Biochemist: The target is L-fucose mutarotase, with the sequence: MLKGIDPLLCGELLKILDEMGHGDELLLVDRNYPAKASGKPVISLGEVSSERAMKAILSVFPLDTYVERPLGRMEIKDDPHIKTETTETQDRVLKLAAEAEGRSIHYDVIPRFEFYERAKKVYAVVSTLEATPYSCFLMKKGVIND

The starting minibinder is: GLSGEERREAFEDAVLVFEYYYEGLRHLFRAGFYPESDLEYVLRKARNALREARRYASSPEERRTYERMRRELEEIIRLFEEQARQ

The two are predicted to dock like this:
């Protein structure tokens, strides 16, 4: 526990967030994601929502400004014709990201099955027990200006 | 009965759906990890789209597209079967 730091940010998570380089990706996942099978470092936050976890992470983690869409989400319909539908969780996470960055943020919408391949390259995985399906997010680390 | 234009649109839709789920299979194969139920789901969806493409294929060009997709699916199934034995 540290003054001015969200209590959800344990020492292990803080270390990872600090050590990640510009352009490295962090993966936040729900209860259904096979985090341990990915072979990446896994930090478990337990019974928290994706929204609550994201709020904590984004309080210290800058999103990349060198790409148009530094925040990725799962596509939820598995339908080549419908790519814009979102869950309420995804909407709340996007709002948090826009507020944290002080700018408009648009999702990189990733087909669910491509998400597993993209996940092979992440620096670490933050797991939650979020129950809402499709609540997995890729975040590309930016730089701190000012 | 479907009009000729409606049949053609149904064929093109089946191809689009097949390509989506076929790419899904490729992503899962390259990932090497995923929930087993996701592989089963994507394979079922690809097979269903292939059956729809066969149903609506009429022209020689459309039949050639169907045959290419059928061969692609058979090959990737073989790759998954080989991966499971390792």

All structures and outcomes here are predicted, and none comes from measurement.

The first trial puts glutamine in place of the binder's Tyr41. What happens?

Structural biologist: Predicted binding is stronger, so this becomes the incumbent, the design to beat. Tyr41, in the second helix, hydrogen-bonds to target Asp78 and rests against it and Phe113. Glutamine gives up the packing but bonds to both Asp78 and target Arg112, suggesting that an amide suits this charged spot. Binder Leu16 also loses contact with target Pro80 and His81.

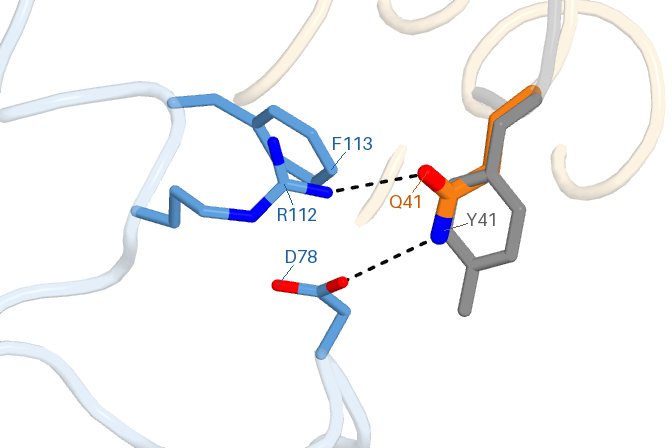
Glutamine (new, orange) in place of Tyr41 (old, gray), with target Asp78, Arg112 and Phe113 (blue). Throughout, dashed lines are the polar contacts of just the one model drawn; the text follows the consensus of the predictions, so the two can differ.

Biochemist: What about valine in place of Tyr20, with tyrosine in place of Asp38?

Structural biologist: The pair ranks worse. In the first helix, valine keeps target Pro80 but loses Asp78, Pro111 and a hydrogen bond to Glu75. In the second, Tyr38 finds new hydrogen bonds but forfeits the salt bridge to target Arg112, and binder Gln41 loses its bonds too. Either edit could be responsible.

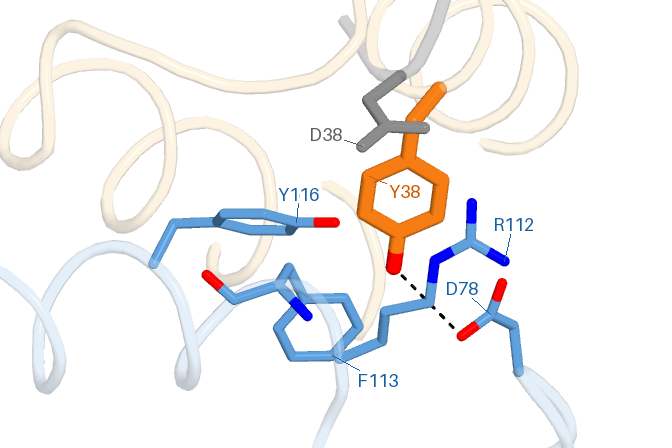
Tyrosine in place of Asp38, with target Asp78, Arg112, Phe113 and Tyr116.

Biochemist: And tyrosine in place of Val17, with tryptophan in place of Tyr20?

Structural biologist: Computed binding goes up, and both edits join the incumbent. Val17 only grazes the target, whereas tyrosine lies against the target loop at Asp79 and Pro80 and hydrogen-bonds to Asp79. Trp20 trades target Glu75 and Asp78 for Asp79, keeping Pro80 and Pro111. Aromatic rings often sit well on prolines, which may explain the gain.

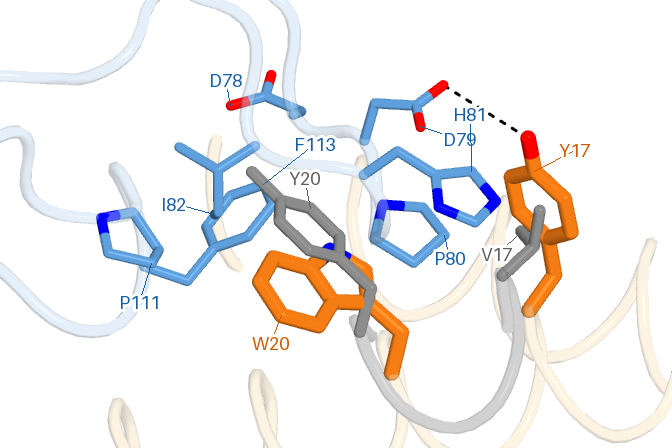
Tyrosine in place of Val17 and tryptophan in place of Tyr20, with target Asp79, Pro80 and Pro111.

Biochemist: How does arginine in place of both Gly24 and His27 fare?

Structural biologist: It is strongly disfavored by the calculation, and no reliable complex emerges. In the incumbent, Gly24 lies just within reach of target Phe113, while His27 touches target Glu114 and hydrogen-bonds to Glu117. Long side chains might crowd this stretch of helix.

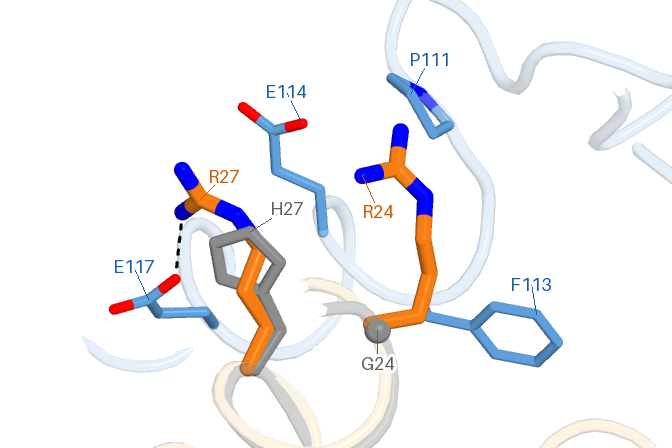
Arginine in place of Gly24 and His27, with target Phe113, Glu114 and Glu117.

Biochemist: And asparagine in place of both Gly24 and His27?

Structural biologist: That ranks far worse, again with the binder's placement uncertain. Perhaps position 24 has little room for a side chain beside target Phe113, but neither trial separates it from position 27.

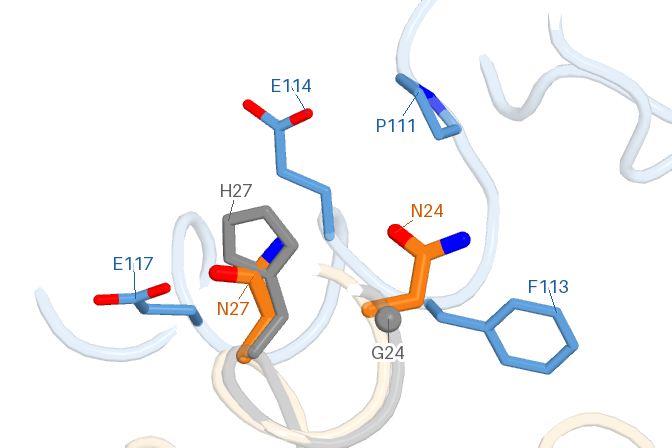
Asparagine in place of Gly24 and His27, with target Phe113, Glu114 and Glu117.

Biochemist: What comes of valine in place of Tyr17, plus isoleucine in place of Trp20?

Structural biologist: Predicted affinity is much lower. Valine makes no lasting contact, so the tyrosine's hold on target Asp79 and Pro80 is gone. Isoleucine reaches Pro80 but misses Asp79 and Pro111. Together they cover less of the target's loops.

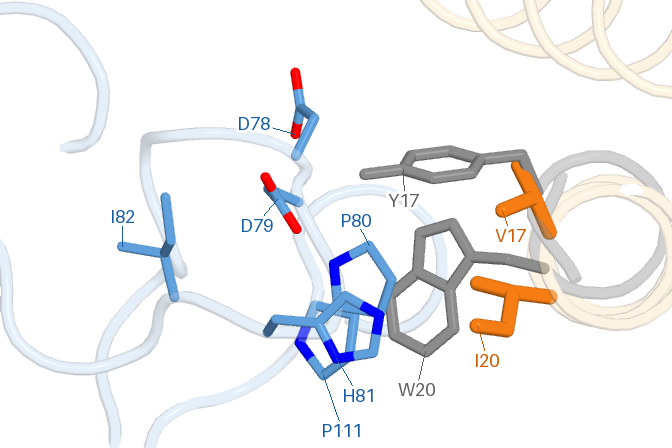
Valine in place of Tyr17 and isoleucine in place of Trp20, with target Asp79, Pro80 and Pro111.

Biochemist: And valine in place of Tyr17 alone?

Structural biologist: Computed binding goes down sharply. Valine merely brushes target Pro80 and His81 and cannot hydrogen-bond to Asp79. This isolates Tyr17 as important even with Trp20 present, probably for both its reach and its hydroxyl.

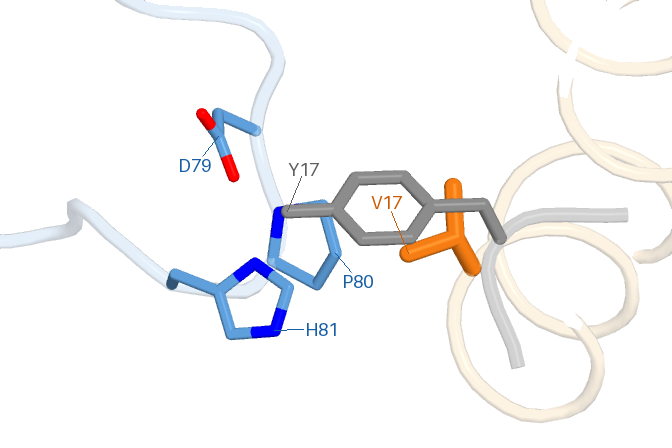
Valine in place of Tyr17, with target Asp79, Pro80 and His81.

Biochemist: What does lysine in place of Tyr21 do?

Structural biologist: Predicted binding is far weaker, with no trustworthy arrangement of the chains. Tyr21, in the first helix, hydrogen-bonds to the backbone of target Asp78. A rigid ring may position that donor in a way flexible lysine cannot.

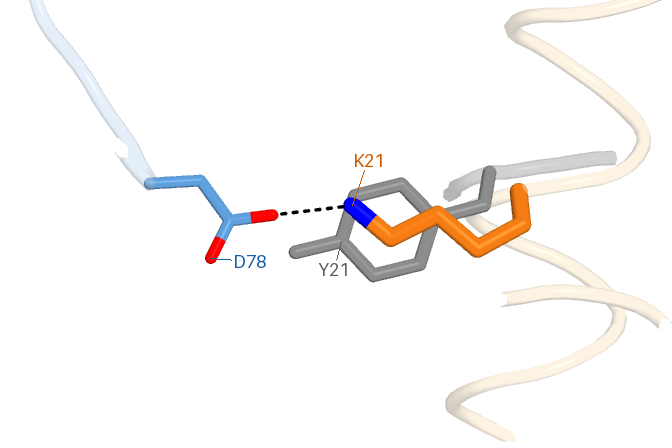
Lysine in place of Tyr21, with target Asp78.

Biochemist: Suppose histidine goes in place of both Trp20 and Arg30?

Structural biologist: The design ranks worse. The smaller ring at 20 keeps target Pro80 but loses Asp79 and Pro111. His30 still touches target Glu117 and bonds through its backbone to target Lys120, but the salt bridge to Glu117 disappears, as expected for a mostly neutral side chain. Both losses may contribute.

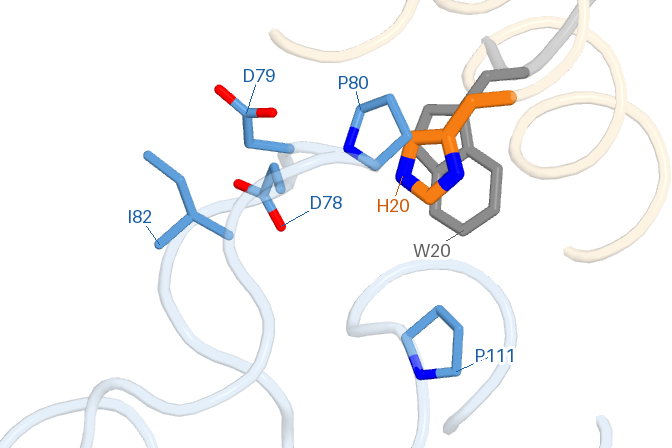
Histidine in place of Trp20, with target Asp79, Pro80 and Pro111.

Biochemist: How about tyrosine in place of Trp20, with asparagine in place of His27?

Structural biologist: Predicted affinity is lower. Tyrosine retains the tryptophan's partners and adds target Asp78. Asparagine stays against target Glu114 but drops the hydrogen bond to Glu117. That loss is a plausible cause, though the change of ring could matter too.

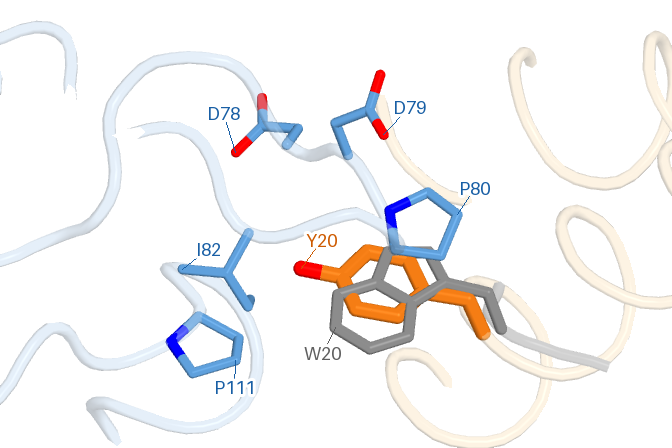
Tyrosine in place of Trp20, with target Asp78, Asp79, Pro80 and Pro111.

Biochemist: And serine in place of His27, with alanine in place of Val42?

Structural biologist: This pair is favored by the calculation and enters the incumbent. Serine preserves the contact with target Glu114 and the bond to Glu117, and alanine, in the second helix, still meets target Phe113. Binder Gln41 now touches Phe113 too, while binder Glu23 comes near the like-charged target Glu114. Smaller side chains may let the helices settle closer, but neither edit can be credited alone.

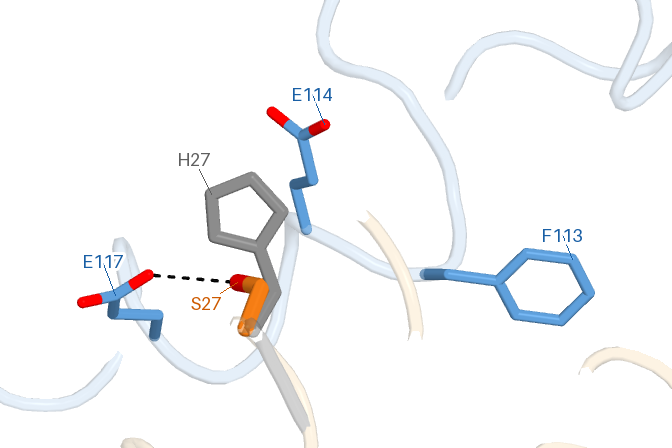
Serine in place of His27, with target Phe113, Glu114 and Glu117.

Biochemist: What happens with tryptophan in place of Arg30?

Structural biologist: Computed binding goes down steeply. Packing against target Glu117 and the backbone bond to target Lys120 survive, but the salt bridge does not, and binder Trp20 loses a contact the incumbent makes with target Lys83. As with histidine here, the missing positive charge is a likely cost.

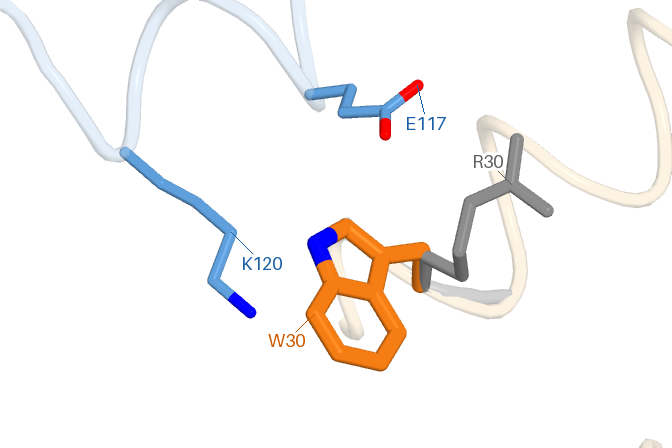
Tryptophan in place of Arg30, with target Glu117 and Lys120.

Biochemist: And alanine in place of Tyr17, with phenylalanine in place of Gln41?

Structural biologist: Predicted binding is much weaker. Alanine loses the tyrosine's contacts with target Asp79, Pro80 and His81, and binder Asp13 no longer bonds to His81. Phe41 lies against target Asp78 and Phe113 but cannot hydrogen-bond to Arg112. Removing Tyr17 could explain the drop by itself, so the phenylalanine's share is unclear.

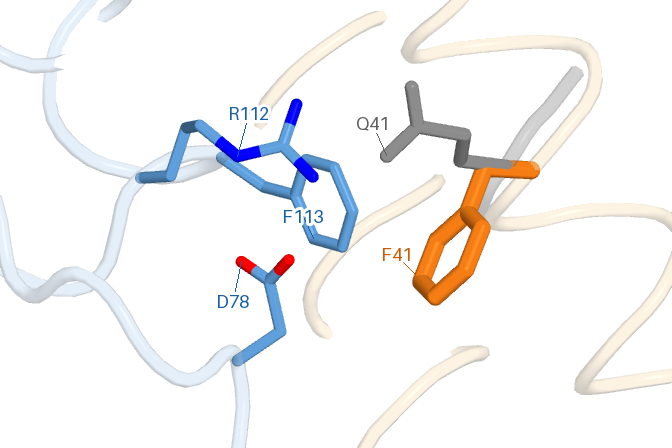
Phenylalanine in place of Gln41, with target Asp78, Arg112 and Phe113.

Biochemist: What of valine in place of Trp20, with glutamate in place of Asp38?

Structural biologist: It ranks far worse, and the docking is too uncertain to interpret. Valine presumably cannot span target Asp79, Pro80, Lys83 and Pro111 as tryptophan does. Glutamate keeps the charge, but its extra length might upset the aspartate's bonds to target Arg112 and Tyr116.

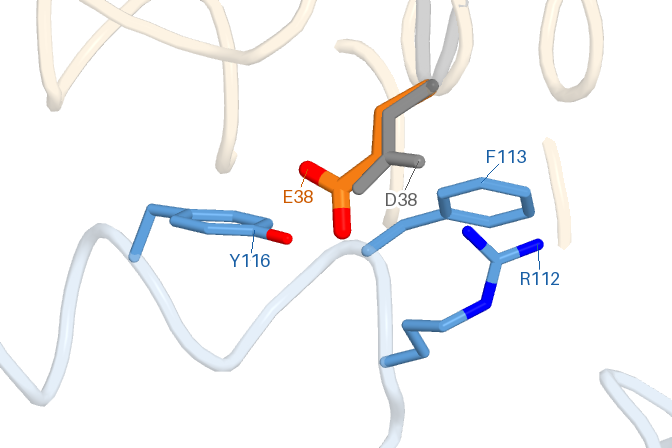
Glutamate in place of Asp38, overlaid on the incumbent's pose, with target Arg112, Phe113 and Tyr116.

Biochemist: How does valine in place of Tyr17 do alongside histidine in place of Ser27?

Structural biologist: Predicted affinity is far lower. Histidine keeps the serine's contacts and adds target Phe113, whereas valine loses the bond to target Asp79 and scarcely reaches Pro80. Given the valine's effect alone, it is probably the main cause.

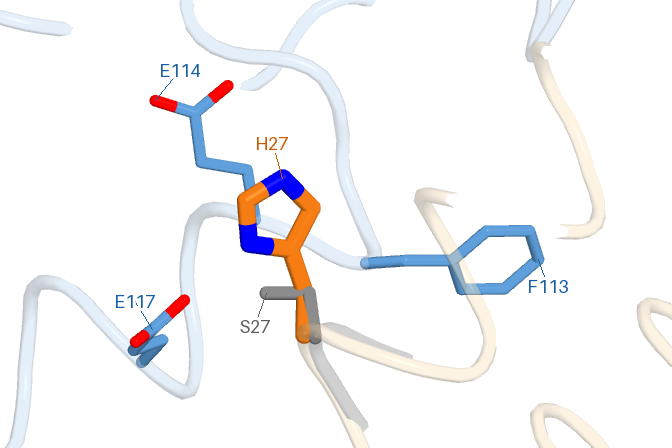
Histidine in place of Ser27, with target Phe113, Glu114 and Glu117.

Biochemist: And methionine in place of Ala31?

Structural biologist: The calculation strongly disfavors it. Ala31, late in the first helix, nestles against target Tyr116 and Glu117, and methionine keeps only Tyr116. Binder Ser27 parts from target Glu114 and binder Trp20 from target Lys83, although binder Lys45 gains a salt bridge to target Asp78. The added bulk seems to shift the binder.

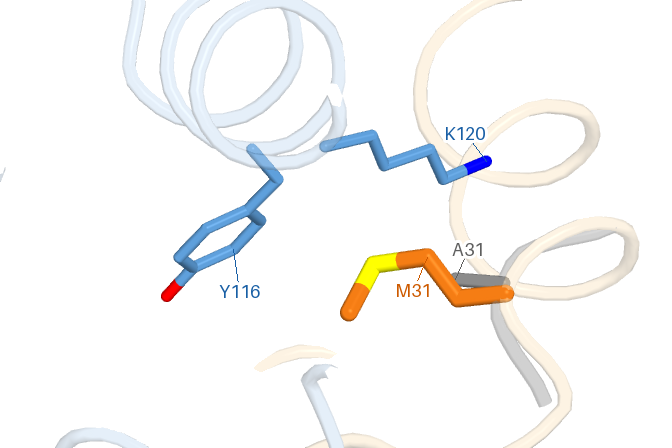
Methionine in place of Ala31, with the old binder overlaid on the new pose, beside target Tyr116 and Lys120.

Biochemist: What about glutamine in place of Glu23, with histidine in place of Lys45?

Structural biologist: Computed binding goes down a long way, leaving no dependable model of the complex. Glutamine should relieve any repulsion from target Glu114, and Lys45, in the second helix, only skims target Asp78 and Phe113. The contacts don't explain this result.

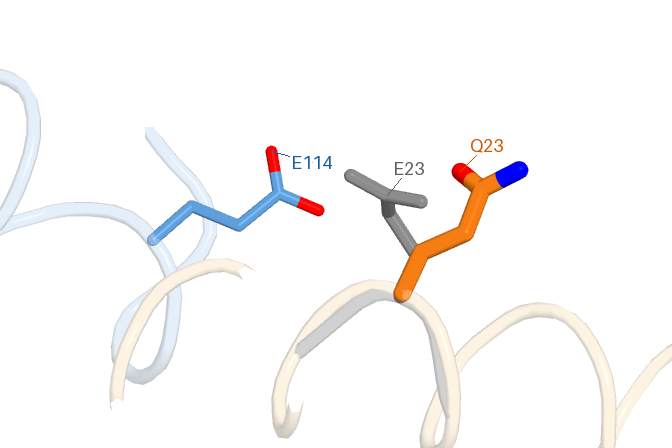
Glutamine in place of Glu23, overlaid on the incumbent's pose, with target Glu114.

Biochemist: And leucine in place of Ala42?

Structural biologist: Predicted binding is weaker. Leucine still meets target Phe113, but binder Asp13 and Tyr17 lose target His81, and binder Trp20 swaps target Lys83 for Ile82. A larger residue here may tilt the binder against that loop.

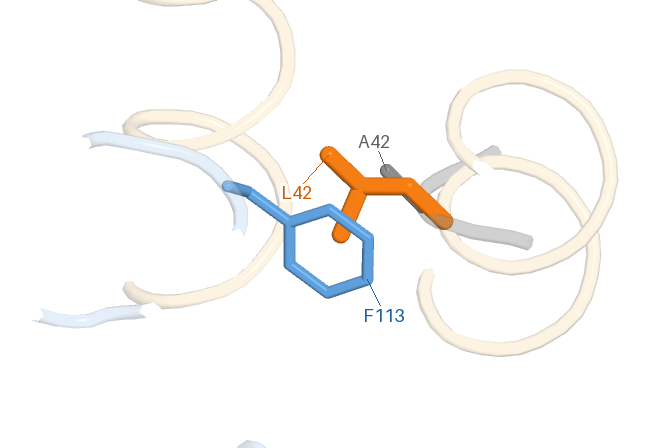
Leucine in place of Ala42, with target Phe113.

Biochemist: Which design comes out best overall?

Structural biologist: The incumbent, which ranks far better than the start and has a confidently predicted interface. It carries tyrosine in place of Val17, tryptophan in place of Tyr20, serine in place of His27, glutamine in place of Tyr41 and alanine in place of Val42.

Its sequence is: GLSGEERREAFEDAVLYFEWYYEGLRSLFRAGFYPESDLEQALRKARNALREARRYASSPEERRTYERMRRELEEIIRLFEEQARQ

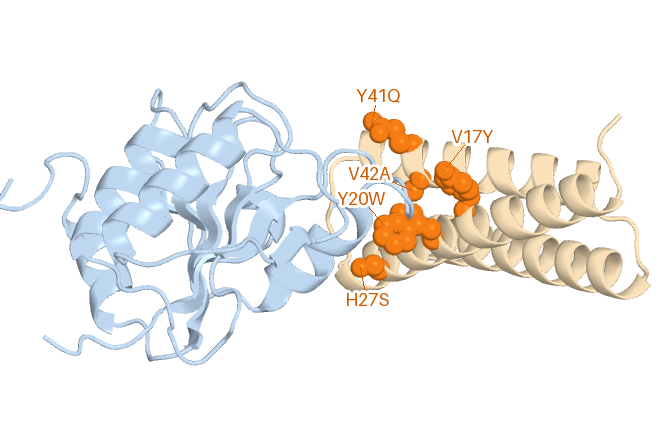
The final complex, with the target pale blue, the binder pale orange and side chains that differ from the start as orange spheres.

Biochemist: So what does this target want from a binder?

Structural biologist: Along the target loop around Pro80, the predictions favor aromatic binder residues: Tyr17 bonding to target Asp79, Tyr21 bonding to the backbone of target Asp78, and a broad ring at 20 that also reaches target Pro111. Single edits support both tyrosines, while the case for Trp20 rests on paired ones.

Along the target helix, they favor complementary polar groups: binder Arg30 and probably a small hydrogen-bonding residue at 27 for target Glu117, and binder Gln41 and probably Asp38 for target Arg112. Facing target Phe113 and Tyr116, they favor small side chains, with alanine at 31 and 42 and perhaps glycine at 24. Binder Leu28, Phe33, Tyr34 and Pro35 also surround target Tyr116, though no trial tests them.

The changes to avoid, by these predictions, are shrinking the aromatics, removing the charge at 30 and adding bulk at 31 or 42.